# Mutating a minibinder against mycothiol acetyltransferase

The target was mycothiol acetyltransferase: MPESFAIRPATRSDGAFLADMVVEAANWRPGSARPRHEVLGSPEHSRYLAGWMRPGDAGFVATSPTGEPIGAAWYRMFPRSDPGFGYLATGVPELIIGVRPIWRAHGVGRALLQRLAAHAASAGYQRLSLSVERGNFAATLYRSEGFAVTQPTSGRDIMVKRLR

The starting minibinder was: LPNLMEYEEFKRFARRRLPLGPSAYRELTDVNRRLRAGEEPEPLARILRVFLSDEDYEYVATGGSARLSR

Predicted structure:
């Protein structure tokens, strides 16, 4: 039987774990070891968490049977003047997701995406966006969850899921 | 950050107000110490902001003179 996990809403106290997930995502390539302080000190990554938890931020944390955090997915609204990698338009939240390596391929990422998308829909959003670097196998998961490439850029794709 | 909260005061603030585990607490207090030692401020301030709400960051960055809500 696969190991079980639970999902809970992210809270203000989860910022440190979400930072771990930003660093994990930045190091998605096999063998990548960008230092934590370099990733978190950079503007392009820190904007996904700066000031956690701002109004409009929402997310979910997956936990192991012993209660340890093992993955997270969250979204944030970015202004046009300070966009994330996956910025689509004003009013469209952009998501970030990370899963600890030993918990990958256990369905954690899929469950987090489904829960976050449902939450965004219930909050009244029409679309949810993300950015994925080319070559990142996670794009397969995103396509299976209804995200489609809408805007290829140099080295990255912006993917969008329509919500009802 | 000329008004950055003093290291000992920052440690008390963080312990009292921030729900951090031991590892995150050490990381945050180390960043404060490095900023006070004159290391390059912009990357280190970004790291502070990862761990602090906007309100708490403003309070810390002003040496406790900014207002805190409940």
């Amino acid at each position: 039987m696969p190991e079980s996990f639970a999902i809970r809403p992210a809270t203000r106290s989860d910022g440190a774990f979400l930072a771990d997930m930003v660093v994990e995502a930045a190091n998605w390539r096999p063998g990548s070891a960008r230092p934590r302080h370099e990733v978190l000190g950079s503007p392009e990554h820190s904007r996904y968490l700066a000031g956690w938890m701002r109004p409009g931020d929402a997310g979910f944390v997956a936990t192991s049977p012993t209660g340890e955090p093992i993955g997270a997915a969250w979204y944030r609204m970015f202004p046009r003047s300070d966009p994330g990698f996956g910025y689509l338009a004003t009013g469209v939240p952009e998501l970030i997701i990370g899963v600890r390596p030993i918990w990958r391929a256990h369905g954690v990422g899929r469950a987090l995406l489904q829960r976050l998308a449902a939450h965004a829909a219930s909050a009244g959003y029409q679309r949810l966006s993300l950015s994925v670097e080319r070559g990142n196998f996670a794009a397969t998961l995103y396509r299976s969850e209804g995200f489609a490439v809408t805007q290829p850029t140099s080295g990255r794709d912006i993917m969008v899921k329509r919500l009802r | 950050l000329p008004n950055l909260m003093e290291y000992e005061e920052f440690k008390r603030f963080a312990r009292r107000r921030l729900p951090l585990g031991p590892s995150a607490y050490r990381e945050l207090t180390d960043v404060n110490r490095r900023l006070r030692a004159g290391e390059e401020p912009e990357p280190l301030a970004r790291i502070l902001r990862v761990f602090l709400s906007d309100e708490d960051y403003e309070y810390v960055a002003t040496g406790g003179s900014a207002r805190l809500s409940r």

All structures and outcomes here were computed predictions, not laboratory measurements.

## 1. F51W

F51W came out far behind the starting design in the prediction. In helix 3 of the binder, F51 had rested against target A16, whereas the tryptophan variant could not be placed reliably on the target. The larger ring may have needed more room than this surface offered.

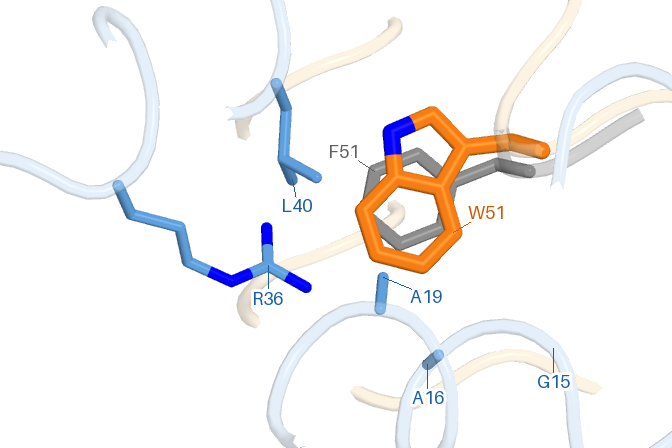
F51W near target A16, A19 and L40, with the old side chain gray, the new one orange and target residues blue. Dashes in these pictures mark polar contacts in a single prediction; the text follows the consensus of the predictions, so the two can differ.

## 2. R49I

R49I made a much poorer predicted binder. In helix 3, R49 had lain against target A50 and formed a backbone hydrogen bond with target G51, despite the nearby positive charge of target R54. Isoleucine removed that charge pairing but left no dependable binding mode. Its branching close to the backbone may have disturbed the local geometry.

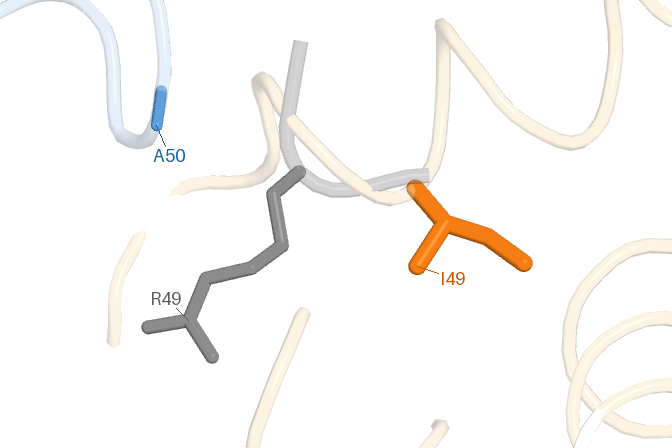
R49I overlaid on the parent pose, beside target A50.

## 3. P43E

With P43E, the design fell far behind in the prediction. P43, in helix 3, had touched target G41, and with glutamate the complex became uncertain. A negative side chain may have been unwelcome near target E38.

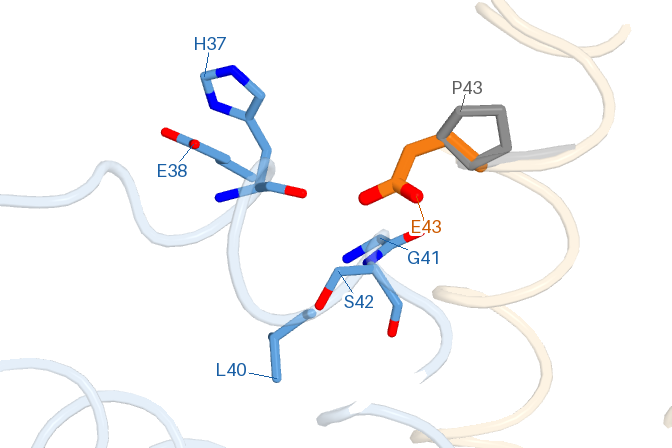
P43E overlaid on the parent pose, near target H37, E38 and G41.

## 4. E27L

E27L gave a far poorer predicted binder. From helix 2, E27 had lain alongside target R36 and formed a salt bridge with it. Leucine cannot pair with a charge, which plausibly explained why the variant found no convincing position.

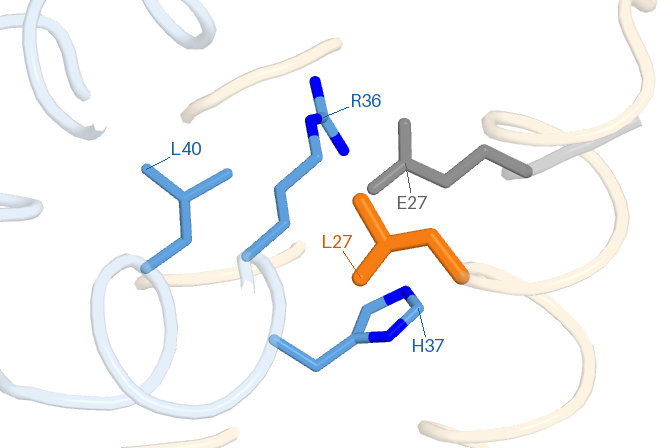
E27L with target R36, H37 and L40.

## 5. L52H

The prediction put L52H far behind the parent sequence. Binder loop residue L52 had only grazed target G51 and W52, yet histidine left the binder without a reliable placement. Such light contact did not explain so large a loss.

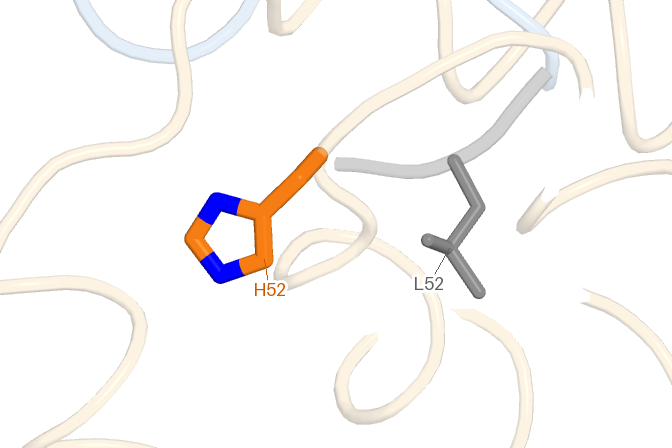
L52H overlaid on the parent pose, with no target residue close enough to draw.

## 6. R49D

R49D came out far behind in the prediction. Aspartate could in principle attract target R54, but no trustworthy interface replaced the one in which arginine met target A50 and G51. Arginine's length or its compatibility with a helix may have mattered more than its charge.

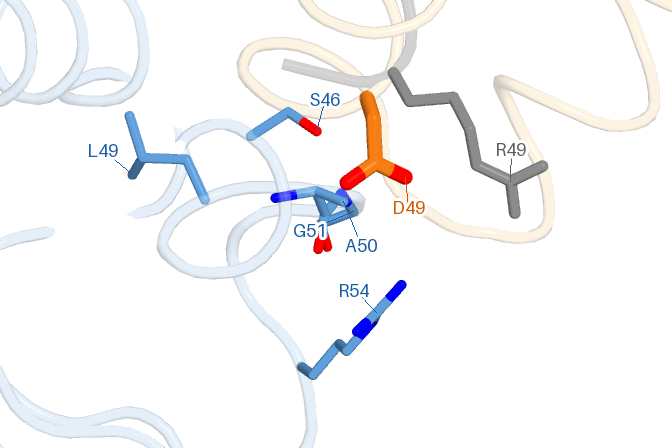
R49D overlaid on the parent pose, near target A50, G51 and R54.

## 7. E27D

E27D was a poorer predicted binder. Like glutamate, aspartate touched target R36 and formed the salt bridge, while elsewhere binder R70 came near the similarly charged target R12. That repulsion, or the shorter reach of aspartate, might have accounted for the decline.

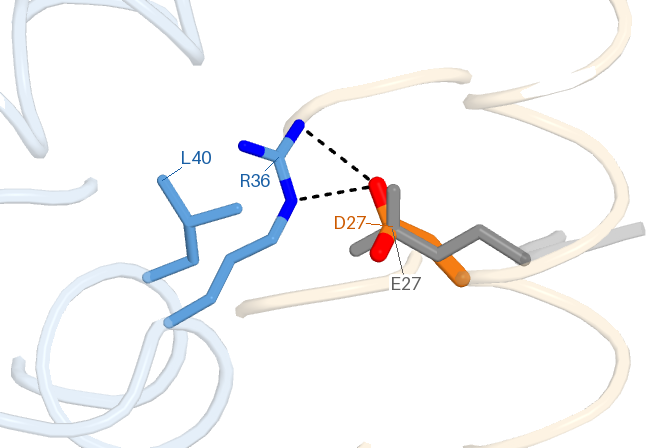
E27D beside target R36 and L40.

## 8. I47P

I47P left the design far behind in the prediction. I47 had nestled against target H37, L40 and G41, but the proline variant had no clear docking position. Proline lacks a backbone amide hydrogen, so it probably distorted binder helix 3 as well as removing hydrophobic surface.

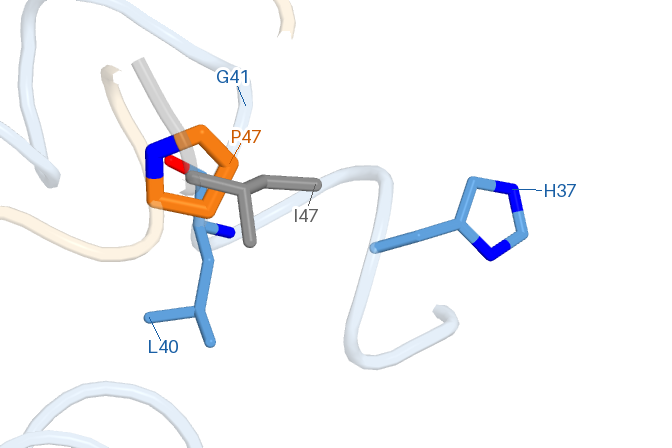
I47P overlaid on the parent pose, against target H37, L40 and G41.

## 9. L52A

L52A produced a much poorer predicted binder. Leucine's glancing contact with target G51 and W52 gave way to an uncertain complex. Since histidine had also fared badly, leucine may have supported the binder's own loop shape.

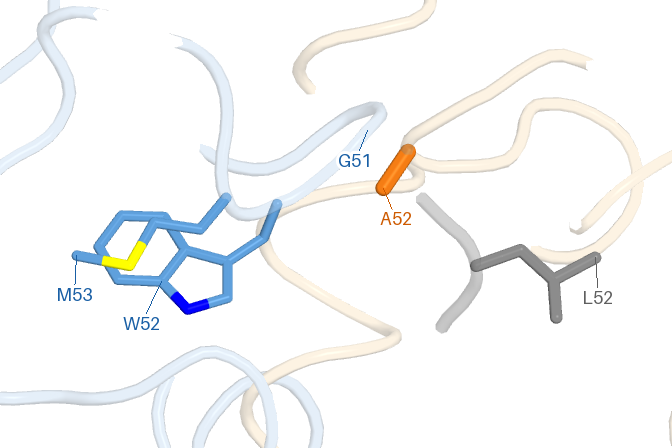
L52A overlaid on the parent pose, near target G51, W52 and M53.

## 10. R46K

R46K finished far behind in the prediction. From helix 3, R46 had hydrogen-bonded to the backbone of target G41 and stretched across target G41, S42, P43 and S46. Lysine kept the charge but yielded no reliable arrangement, suggesting a need for arginine's broad, hydrogen-bonding guanidinium group.

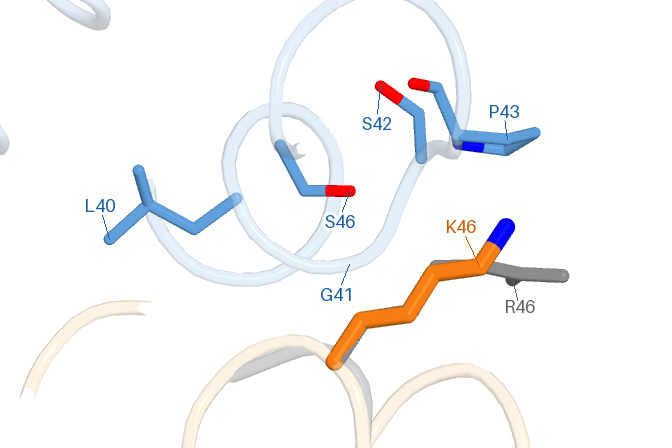
R46K overlaid on the parent pose, near target G41, S42, P43 and S46.

## 11. D54P

D54P was a far poorer predicted binder. In helix 4, D54 had leaned against target R54 in a salt bridge, and with proline the binding mode became unclear. Lost charge and altered backbone geometry were both possible causes, which this step could not separate.

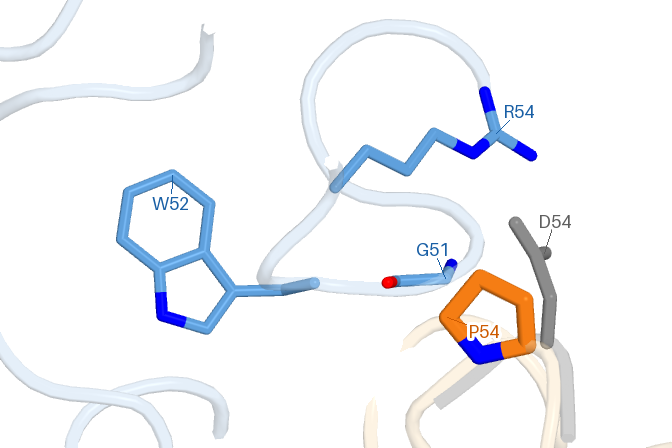
D54P overlaid on the parent pose, near target G51, W52 and R54.

## 12. L52R

L52R also landed far behind in the prediction. Where leucine had brushed target G51 and W52, arginine gave no credible complex. Histidine, alanine and arginine all lack leucine's bulky, wholly nonpolar side chain, consistent with a structural role within the binder.

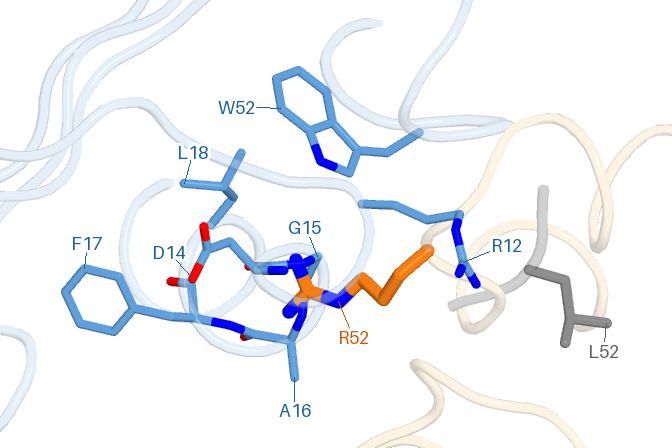
L52R overlaid on the parent pose, near target R12, D14, F17 and W52.

## 13. P19Q

P19Q came out ahead in the prediction and became the parent sequence. In a binder loop, P19 had touched target S13, whereas glutamine made no consistent target contact at this step. The contacts did not explain the gain, although releasing proline's backbone constraint may have helped.

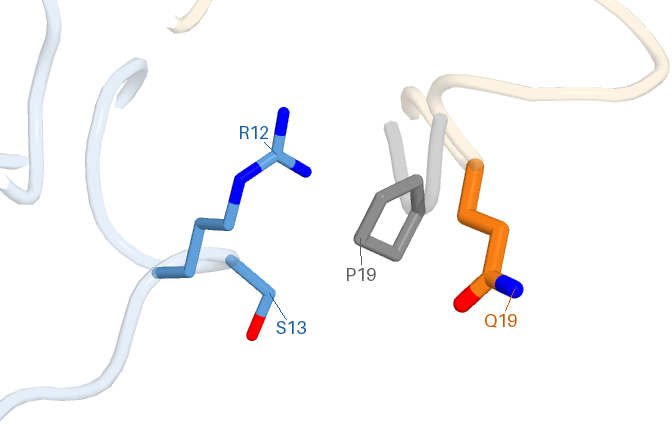
P19Q beside target R12 and S13.

## 14. N32H

Adding N32H gave a better predicted binder, so the parent sequence now carried P19Q+N32H. Neither asparagine nor histidine at this helix 2 position maintained contact with the target. Any benefit was presumably indirect, perhaps through the binder's fold.

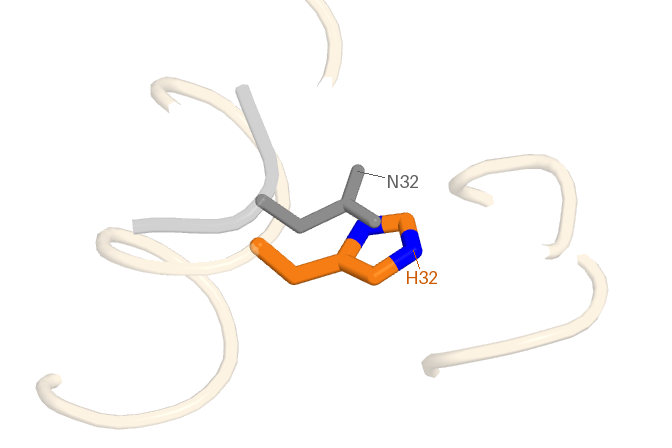
N32H, with no target residue near enough to show.

## 15. D54A

D54A fell far behind the updated parent sequence in the prediction. Alanine could not reproduce aspartate's salt bridge with target R54, and the binder's placement became unreliable. Because alanine suits helices, the missing carboxylate was the simplest explanation covering both this mutation and D54P.

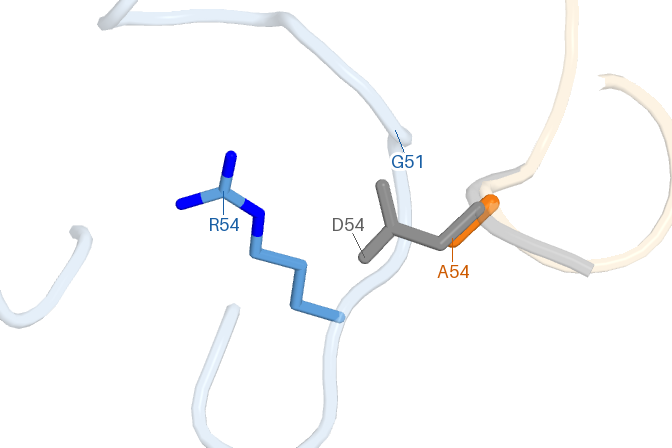
D54A with target G51 and R54.

## 16. P43K

P43K made a better predicted binder and joined the parent sequence. Proline had touched only target G41, while lysine also reached target H37 and E38, forming a salt bridge with the latter. Elsewhere, binder E27 gained a hydrogen bond to target H37, and binder E40 came near the like charge of target E38. Together with the P43E result, this suggested that position 43 benefited from complementing the target's negative charge.

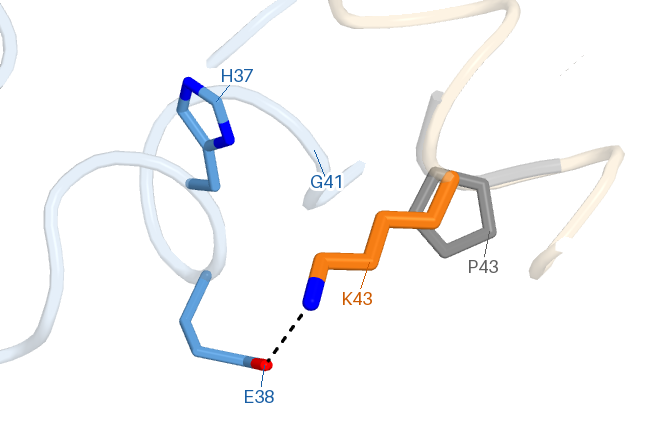
P43K with target H37, E38 and G41.

## 17. R49N

R49N came out far behind the parent sequence in the prediction. Asparagine kept the backbone hydrogen bond to target G51 and removed the like-charge pairing with target R54. Binder V50 gained contact with target S46, but binder L52 lost its own backbone hydrogen bond to target G51. Like isoleucine and aspartate, asparagine favors helices less than arginine does, so it may have unsettled helix 3 and the adjoining loop.

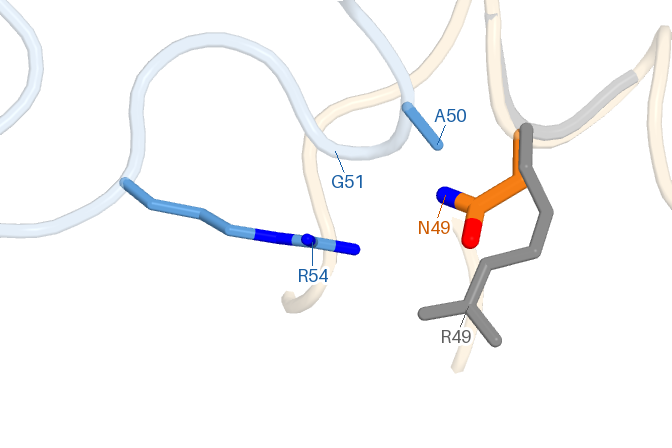
R49N near target A50, G51 and R54.

## The resulting design

The best design carried P19Q+N32H+P43K: LPNLMEYEEFKRFARRRLQLGPSAYRELTDVHRRLRAGEEPEKLARILRVFLSDEDYEYVATGGSARLSR

It was a far better predicted binder than the starting design, with a confidently modelled interface. In this complex, binder Q19 hydrogen-bonded to target S13, a contact that had not been steady when the mutation first appeared.

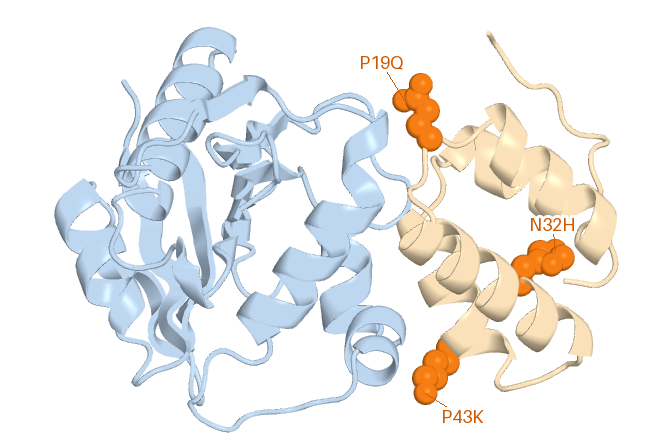
The final complex, with the target pale blue, the binder pale orange and the P19Q+N32H+P43K side chains as orange spheres.

## What this target wants from a binder

The predictions favored an interface centered on binder helix 3. Arginine at 46 hydrogen-bonded to the backbone of target G41, isoleucine at 47 covered target H37, L40 and G41, and phenylalanine at 51 met target A16. Binder V50 touched target L49 but was never varied. Binder R49 and L52 held target G51 through their backbones, and neither tolerated the replacements tried.

Around this center, the predictions favored complementary charges: binder E27 with target R36, binder K43 with target E38, and binder D54 with target R54. They also preferred glutamine at binder position 19 and histidine at 32, for less evident reasons.

The binder changes to avoid, by these predictions, were removing the acids at 27 or 54, placing an acid at 43, and putting proline at 47. Even the conservative E27D, R46K and F51W were disfavored, suggesting that side-chain length and shape mattered alongside chemical class.